Researcher: One proline in a target loop catches my eye, because the binder reaches it from several directions. The target is an HTH merR-type domain-containing protein from Mycobacterium, and the binder is a 65-residue minibinder.
Target sequence: MRISDLAKSLHLETHVLRHWEDVGLLHPSRSANGYRDYDSEQATRARIIAHCRQAGLSLPVIGALLDRRSPGRAEIIDAELHRLRARERRLRQTRLFLDHVVECRHSLMERCPSCNSYSQTR
Starting binder: GFDEPLRLYKKYKDPKEAARQIFKYIKESGVNPYEYIAELDLELDKLISVKAYEVKLALYASLPQ

Backbone model:
């Protein structure tokens, strides 16, 4: 499979696939004419990377997920877990604030410190 | 948020030196370095740059085990 066909199938620009190769996430072979050739394994890797990108994961995190022996794997995964836990806390505070606002019609129109739990999460 | 890390990223051409300076900034700021680096990773990922990728790997390598 050529780079243009793979990029089209993933709804990506070809320079994105070249970047993934440059950072070591893809390893296409080269044809006799020097064109990139993606076999079934590399095409599957590219699809997995694309799906992980759509889920909001960074390239270092994806690299750690693809290779159990990748350098710094534990640190990368641990940092991502810290990020996700912090995001969960922030989302929960926003939801609780909106739940309060819906129940208390008065707080929609005022900036009351006692009703503004969202400011306490900064 | 990431104005100072991005300034340091741009100031230093060498990814390892950029990472050292950014990590120093993170330590001096008193923030949780694990969470901060993971968020900065997503910001640097937008650059589509090998230098940015190498800086992120060096930042992760700076975390205590």
């Amino acid at each position: 499979m050529r780079i243009s066909d793979l990029a089209k199938s993933l709804h990506l620009e070809t320079h994105v696939l070249r970047h993934w190769e440059d950072v070591g996430l893809l390893h296409p072979s080269r044809s006799a004419n020097g064109y990139r050739d993606y076999d079934s394994e590399q095409a599957t890797r590219a699809r997995i990377i694309a799906h992980c990108r759509q889920a909001g994961l960074s390239l270092p995190v994806i690299g750690a997920l693809l290779d159990r022996r990748s350098p710094g794997r534990a640190e990368i995964i641990d940092a991502e877990l810290h990020r996700l836990r912090a995001r969960e806390r922030r989302l929960r505070q926003t939801r609780l604030f909106l739940d309060h606002v819906v129940e208390c019609r008065h707080s929609l129109m005022e900036r009351c410190p006692s009703c503004n739990s969202y400011s306490q999460t900064r | 948020g990431f104005d100072e890390p991005l300034r340091l990223y741009k100031k230093y051409k060498d990814p390892k030196e950029a990472a050292r300076q950014i990590f120093k900034y993170i330590k001096e700021s008193g923030v949780n370095p694990y969470e901060y680096i993971a968020e900065l990773d997503l910001e640097l990922d937008k650059l589509i740059s090998v230098k940015a990728y190498e800086v992120k790997l060096a930042l992760y390598a700076s975390l205590p085990q």
What surrounds that proline?

Modeller: It is the target's Pro60. The binder's Asp41 on helix 3 touches it, as do Tyr53, Lys56, Leu57 and Tyr60 on helix 4. Further along helix 3, the binder's Glu35 and Glu39 form salt bridges with the target's Arg90, and Asp45 forms one with Arg53. The structures here are computed, and every effect on binding is a structure prediction model's judgement of the interface, not a measurement.

Researcher: Take three changes together: aspartate 3 to glutamate, lysine 16 to glutamate and serine 62 to leucine. What do they alter?

Modeller: These binder residues, on helices 1, 2 and 4, have no steady contact with the target. The variant is nevertheless a much poorer predicted binder, and the model finds no dependable placement for it. The parent's contacts don't explain why, so the starting design remains the parent.

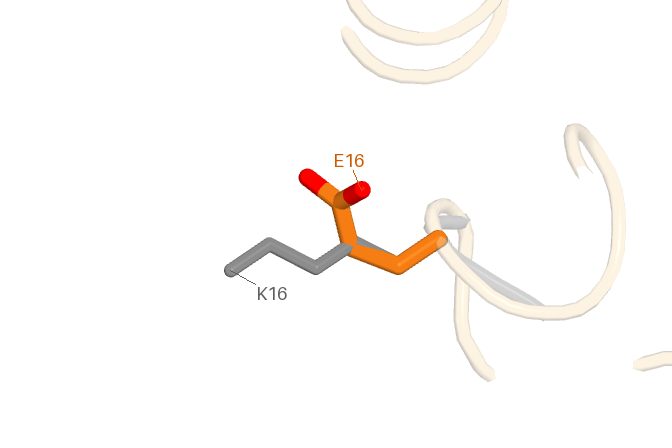
Lysine 16 to glutamate, gray to orange, with the variant laid onto the parent's pose and no target residue close enough to be drawn in blue. Dashes in these pictures mark polar contacts in a single prediction; only those that persist from model to model count as bonds in the text.

Researcher: Next, glutamate 39 to aspartate, isoleucine 48 to valine and tyrosine 53 to isoleucine?

Modeller: Glu39 pairs with the target's Arg90 and lies against Arg83. Ile48, in the loop after helix 3, touches the target's His19, while Tyr53 covers Val23, Leu59 and Pro60. With all three changed, the design is a much poorer predicted binder, again without a trustworthy pose. Losing the aromatic ring at 53 may contribute, but the changes can't be separated. The parent stays.

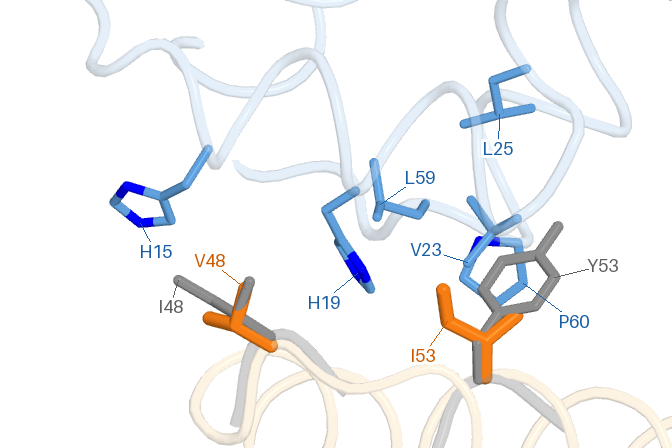
Tyrosine 53 to isoleucine and isoleucine 48 to valine, laid onto the parent's pose, with the target's His15, His19, Val23, Leu25, Leu59 and Pro60.

Researcher: What about tyrosine 34 to tryptophan, aspartate 41 to serine and valine 50 to proline?

Modeller: On helix 3, Tyr34 touches the target's Asp78, Ala79 and His82; Asp41 hydrogen-bonds to Ser58 and touches Pro60. Val50, on helix 4, only grazes His19, Asp22 and Val23. This variant is a better predicted binder and becomes the parent. Trp34 keeps Ala79 and His82, Ser41 keeps the hydrogen bond to Ser58, and Pro50 grazes His19 alone. Contacts shrink, if anything, so they don't explain the gain.

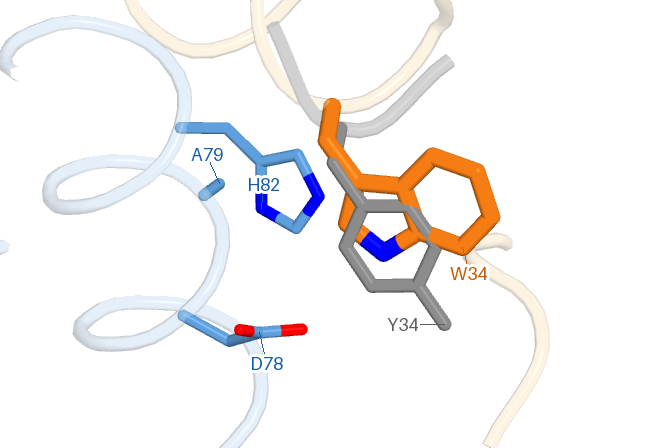
Tyrosine 34 to tryptophan, beside the target's Asp78, Ala79 and His82.

Researcher: From that parent, leucine 42 to asparagine, aspartate 45 to valine and lysine 56 to tryptophan?

Modeller: Leu42 lies against the target's Ser58 and Arg83. Asp45 pairs with Arg53 and hydrogen-bonds to the backbone of Leu59; Lys56 touches Pro60. The result is a much poorer predicted binder with no reliable pose, so the parent is kept. Valine can't replace aspartate's charge opposite Arg53, which is one plausible cause among the three changes.

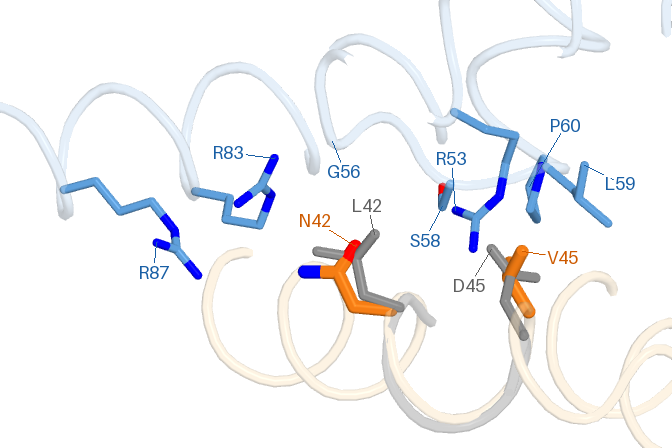
Leucine 42 to asparagine and aspartate 45 to valine, laid onto the parent's pose, with the target's Arg53, Gly56, Ser58, Leu59, Pro60, Arg83 and Arg87.

Researcher: And alanine 38 to lysine, tyrosine 53 to lysine and tyrosine 60 to asparagine?

Modeller: Ala38 sits on helix 3 against the target's Ala79 and Arg83. Tyr53 covers Val23, Leu59 and Pro60, and Tyr60 covers Pro60, Ile76 and Ala79. Together the changes give a much poorer predicted binder, and no convincing pose emerges. Lysine 38 would bring positive charge towards Arg83, which may hurt. The parent is unchanged.

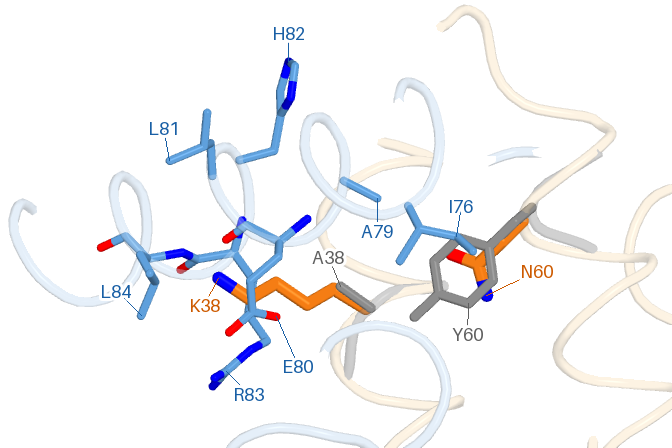
Tyrosine 60 to asparagine and alanine 38 to lysine, laid onto the parent's pose, with the target's Ile76, Ala79, Glu80, Leu81, His82, Arg83 and Leu84.

Researcher: Now glutamate 4 to isoleucine, valine 31 to lysine and proline 64 to lysine?

Modeller: None of these has a steady target contact, whether on helix 1, in the loop before helix 3 or at the end of helix 4. The variant is a better predicted binder, and it is carried forward. Lys64 now lies against the target's Glu75, while the neighbouring Gln65 loses its contacts there. Opposite charges at 64 and Glu75 may help, though the other two changes could matter too.

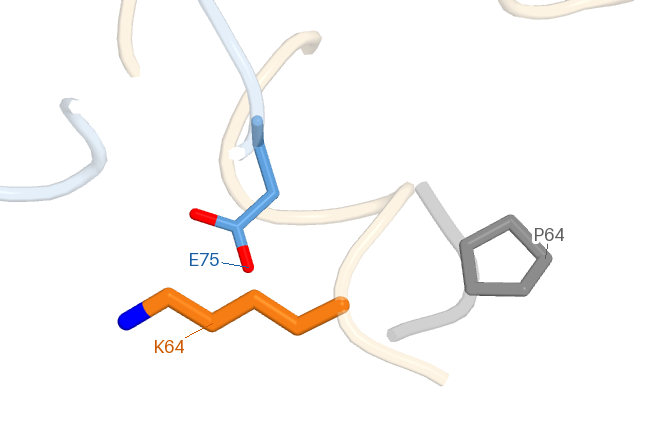
Proline 64 to lysine, beside the target's Glu75.

Researcher: Then tryptophan 34 back to tyrosine, with glutamate 54 to lysine and lysine 56 to serine?

Modeller: Trp34 touches the target's Asp78, Ala79 and His82, Glu54 touches nothing steadily, and Lys56 touches Pro60. This too is a better predicted binder, and it replaces the parent. Tyr34 holds the same three residues, and Ser56 merely brushes Pro60, where Leu57 now makes firm contact. Nonpolar leucine probably suits the proline, but the gain can't be assigned to one change.

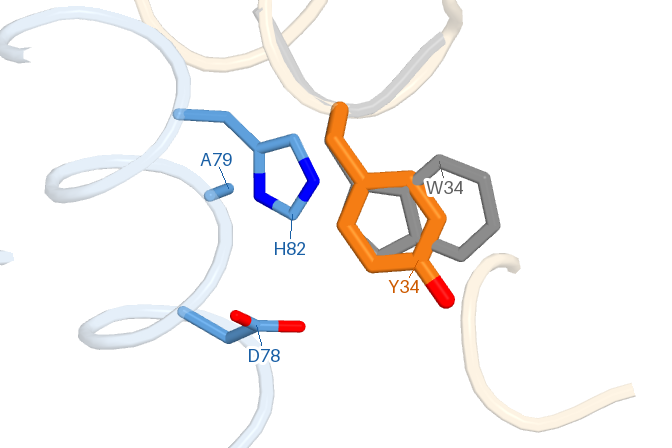
Tryptophan 34 to tyrosine, beside the target's Asp78, Ala79 and His82.

Researcher: Tyrosine 34 to glutamine, aspartate 45 to glutamate and isoleucine 48 to arginine?

Modeller: Tyr34 touches Asp78, Ala79 and His82 on the target. Asp45 pairs with Arg53 and also contacts Ser58 and Leu59; Ile48 touches His15 and His19. The variant is a much poorer predicted binder, so the parent holds. Gln34 gains hydrogen bonds to Asp78 and His82, but Glu45 retains only Leu59 and Arg48 only His15. Glutamate has aspartate's charge on a longer side chain, and that length may be what costs the Arg53 pairing.

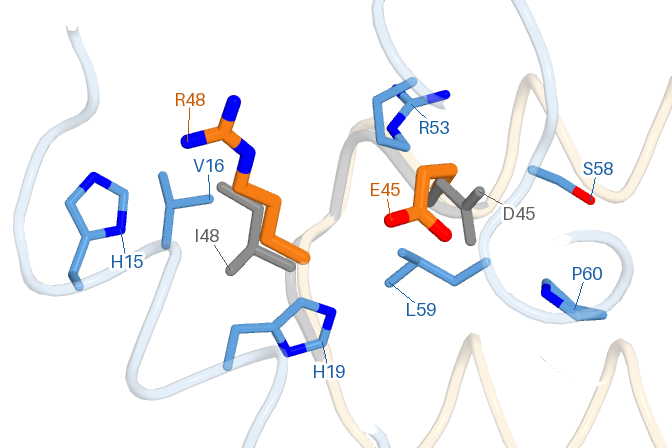
Aspartate 45 to glutamate and isoleucine 48 to arginine, with the target's His15, Val16, His19, Arg53, Ser58, Leu59 and Pro60.

Researcher: Glutamate 35 to alanine, glutamate 39 to proline and lysine 64 to arginine?

Modeller: Glu35 pairs with the target's Arg90 and touches Ala86. In this parent Glu39 pairs with Arg83 and Arg87, and Lys64 touches Glu75. The variant is a poorer predicted binder and is set aside. Ala35 just grazes His82, Pro39 keeps contact with Arg83 but no salt bridge, and Arg64 still touches Glu75. Losing two negative charges facing arginines is a likely reason.

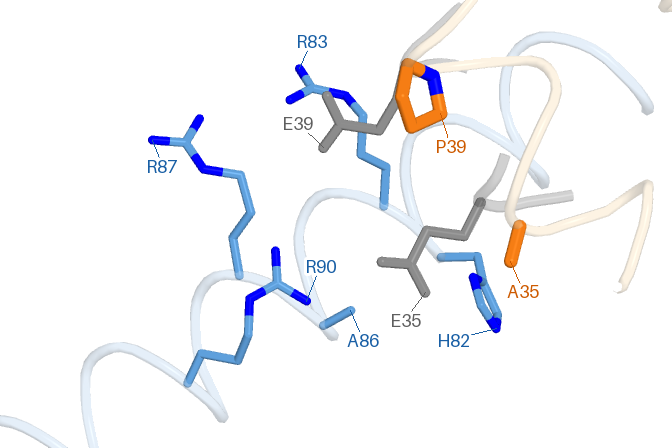
Glutamate 39 to proline and glutamate 35 to alanine, with the target's His82, Arg83, Ala86, Arg87 and Arg90.

Researcher: Tyrosine 34 to proline, serine 49 to alanine and tyrosine 60 to glutamate?

Modeller: Tyr34 covers Asp78, Ala79 and His82 on the target, loop residue Ser49 grazes His19, and Tyr60 covers Pro60, Ile76 and Ala79. The combination is a much poorer predicted binder without a credible pose; the parent remains. Glutamate 60 would put a charge where tyrosine meets largely nonpolar residues, a possible cause.

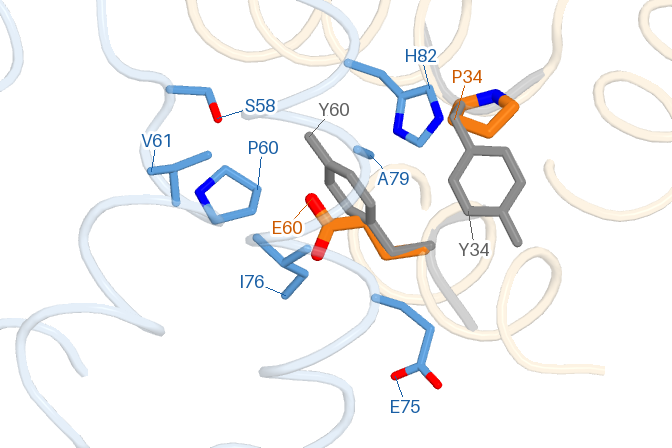
Tyrosine 60 to glutamate and tyrosine 34 to proline, laid onto the parent's pose, with the target's Ser58, Pro60, Val61, Glu75, Ile76, Ala79 and His82.

Researcher: Tyrosine 34 to arginine, tyrosine 60 to asparagine and lysine 64 to leucine?

Modeller: The two tyrosines have the contacts just described, and Lys64 touches the target's Glu75. This is a much poorer predicted binder, and the parent stands. Arg34 gains a salt bridge with Asp78 and Leu64 keeps Glu75, but Asn60 retains only Ile76. The binder's Glu39 also loses Arg87, and its Leu63 loses Glu75. Small, polar asparagine probably covers the Pro60 area poorly.

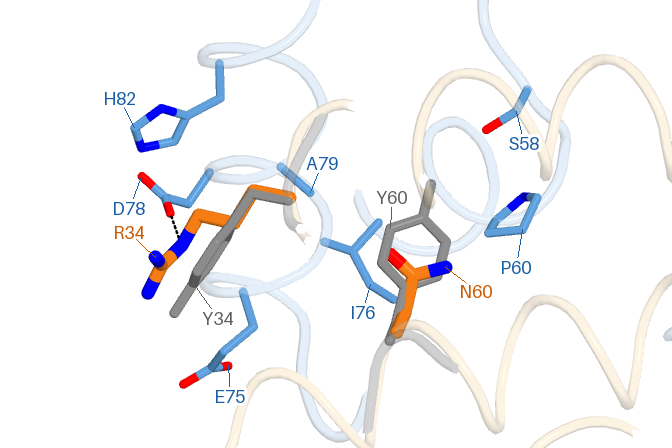
Tyrosine 60 to asparagine and tyrosine 34 to arginine, with the target's Ser58, Pro60, Glu75, Ile76, Asp78, Ala79 and His82.

Researcher: Glutamate 35 to isoleucine, alanine 38 to aspartate and glutamate 39 to arginine?

Modeller: The glutamates pair with the target's arginines, 35 with Arg90 and 39 with Arg83 and Arg87, while Ala38 touches Ala79 and Arg83. Changed together, they make a much poorer predicted binder, and the parent is retained. Ile35 shifts to His82 and Arg83. Asp38 pairs with Arg83 but sits near the like-charged Glu80, and Arg39 only grazes Arg83. Reversing the charge at 39 likely works against this arginine-rich surface.

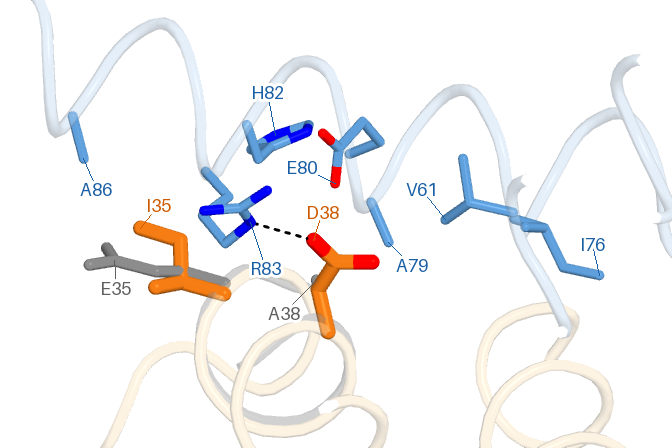
Alanine 38 to aspartate and glutamate 35 to isoleucine, with the target's Val61, Ile76, Ala79, Glu80, His82, Arg83 and Ala86.

Researcher: Asparagine 32 to glutamate, isoleucine 48 to histidine and leucine 57 to tryptophan?

Modeller: Asn32, in the loop before helix 3, grazes the target's His82. Ile48 touches His15 and His19, and Leu57 touches Pro60. The variant is a much poorer predicted binder, leaving the parent in place. Trp57 adds Ser70 and Ile76 to Pro60, but Glu32 touches nothing steadily, His48 keeps only His19, and Leu63 loses Glu75. The contacts don't single out a cause.

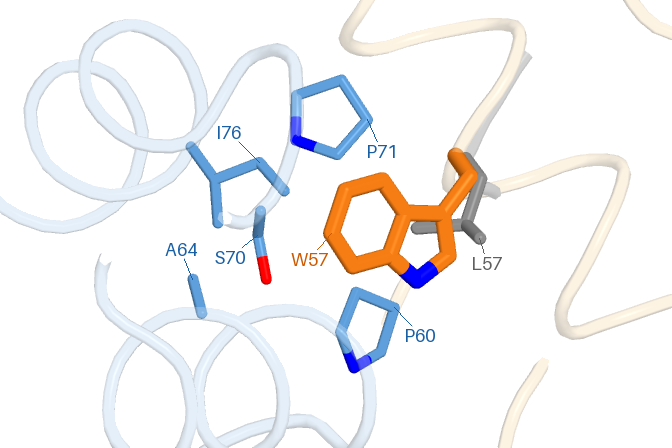
Leucine 57 to tryptophan, with the target's Pro60, Ala64, Ser70, Pro71 and Ile76.

Researcher: Asparagine 32 to serine, leucine 42 to threonine and tyrosine 53 to isoleucine?

Modeller: Asn32 grazes His82; Leu42 lies against the target's Leu57, Ser58 and Arg83; Tyr53 covers Val23, Leu59 and Pro60. Here again the variant is a much poorer predicted binder, and the parent is kept. Ser32 has no steady contact, Thr42 only grazes its neighbours, and Ile53 loses Pro60. Smaller side chains at 42 and 53 probably leave the surface less well covered.

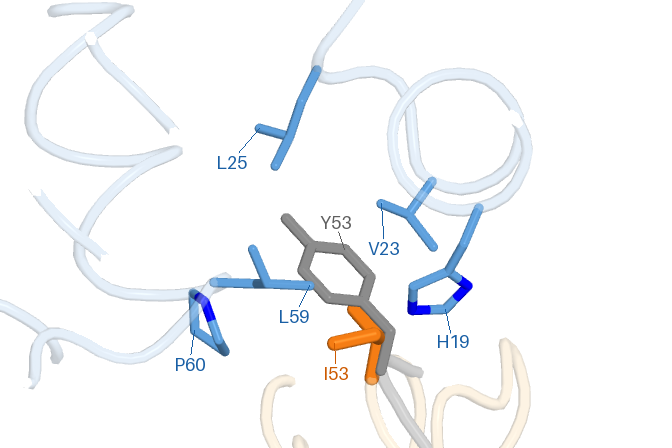
Tyrosine 53 to isoleucine, with the target's His19, Val23, Leu25, Leu59 and Pro60.

Researcher: Leucine 42 to arginine, aspartate 45 to glutamine and tyrosine 53 to tryptophan?

Modeller: Leu42 and Tyr53 have the contacts just given, and Asp45 pairs with the target's Arg53. The outcome is a much poorer predicted binder, so the parent doesn't move. Trp53 keeps all of tyrosine's contacts. Arg42 hydrogen-bonds to the backbone of Gly56 but lies near the like-charged Arg83, and Gln45 touches only Pro60. Uncharged glutamine can't form the salt bridge with Arg53, a likely part of the loss.

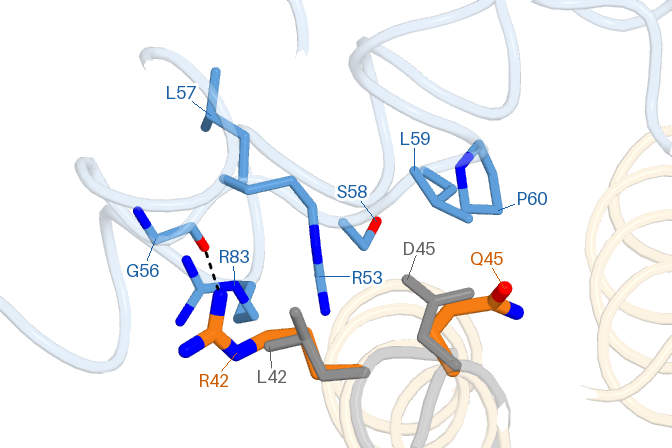
Leucine 42 to arginine and aspartate 45 to glutamine, with the target's Arg53, Gly56, Leu57, Ser58, Leu59, Pro60 and Arg83.

Researcher: Asparagine 32 to proline, alanine 38 to methionine and serine 41 to phenylalanine?

Modeller: Asn32 grazes the target's His82, Ala38 touches Ala79 and Arg83, and Ser41 grazes Ser58 and Pro60. The variant is a much poorer predicted binder and isn't carried forward. Met38 adds Glu80, Phe41 contacts Ser58 and Pro60 firmly, and Tyr60 gains hydrogen bonds to the backbone of Gly72 and Ile76. Yet Tyr34 loses Asp78 and His82, and Glu39 loses Arg87. The added bulk on helix 3 may disturb those contacts.

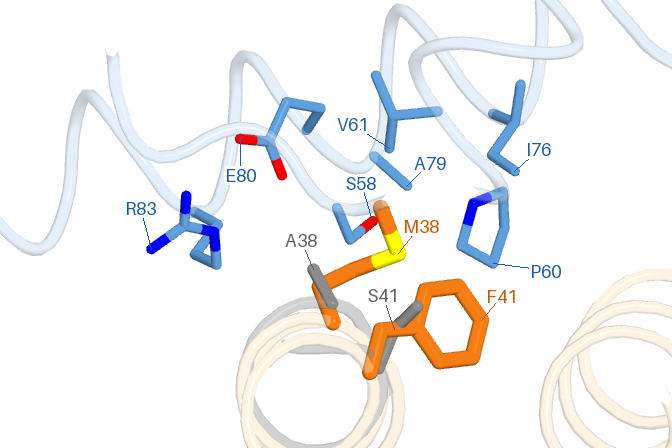
Alanine 38 to methionine and serine 41 to phenylalanine, with the target's Ser58, Pro60, Val61, Ile76, Ala79, Glu80 and Arg83.

Researcher: Which design stands at the end, and what does this target want?

Modeller: The best is the variant that restored tyrosine 34 and brought in lysine 54 and serine 56. It is a much better predicted binder than the starting design.
Final binder: GFDIPLRLYKKYKDPKEAARQIFKYIKESGKNPYEYIAELSLELDKLISPKAYKVSLALYASLKQ

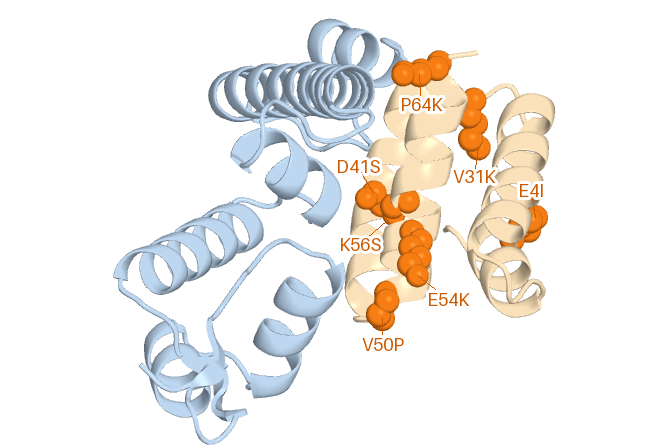
The whole final complex, target pale blue and binder pale orange, with side chains that differ from the start as orange spheres.

Modeller: The predictions favor acids on helix 3 facing the target's arginines: Glu35 towards Arg90, Glu39 towards Arg83 and Arg87, and Asp45 towards Arg53. No replacement tried at these positions is in an improved variant, not even the acid swaps at 39 and 45. They also favor nonpolar or aromatic cover around Pro60, from Tyr53, Leu57 and Tyr60, with Leu42 alongside and Ile48 at the histidines. Position 34 suits an aromatic; tyrosine and tryptophan both appear in improved variants. Small residues fit at 38, 41 and 56, and lysine fits at 64, near Glu75.

What to avoid, on this evidence, is positive charge facing the arginines, polar or charged replacements for the tyrosines, and bulk at 38 or 41. More contact alone is no guide, since several variants gain contacts and still fare worse. Because changes always come in threes, these are leanings for each position, not isolated effects.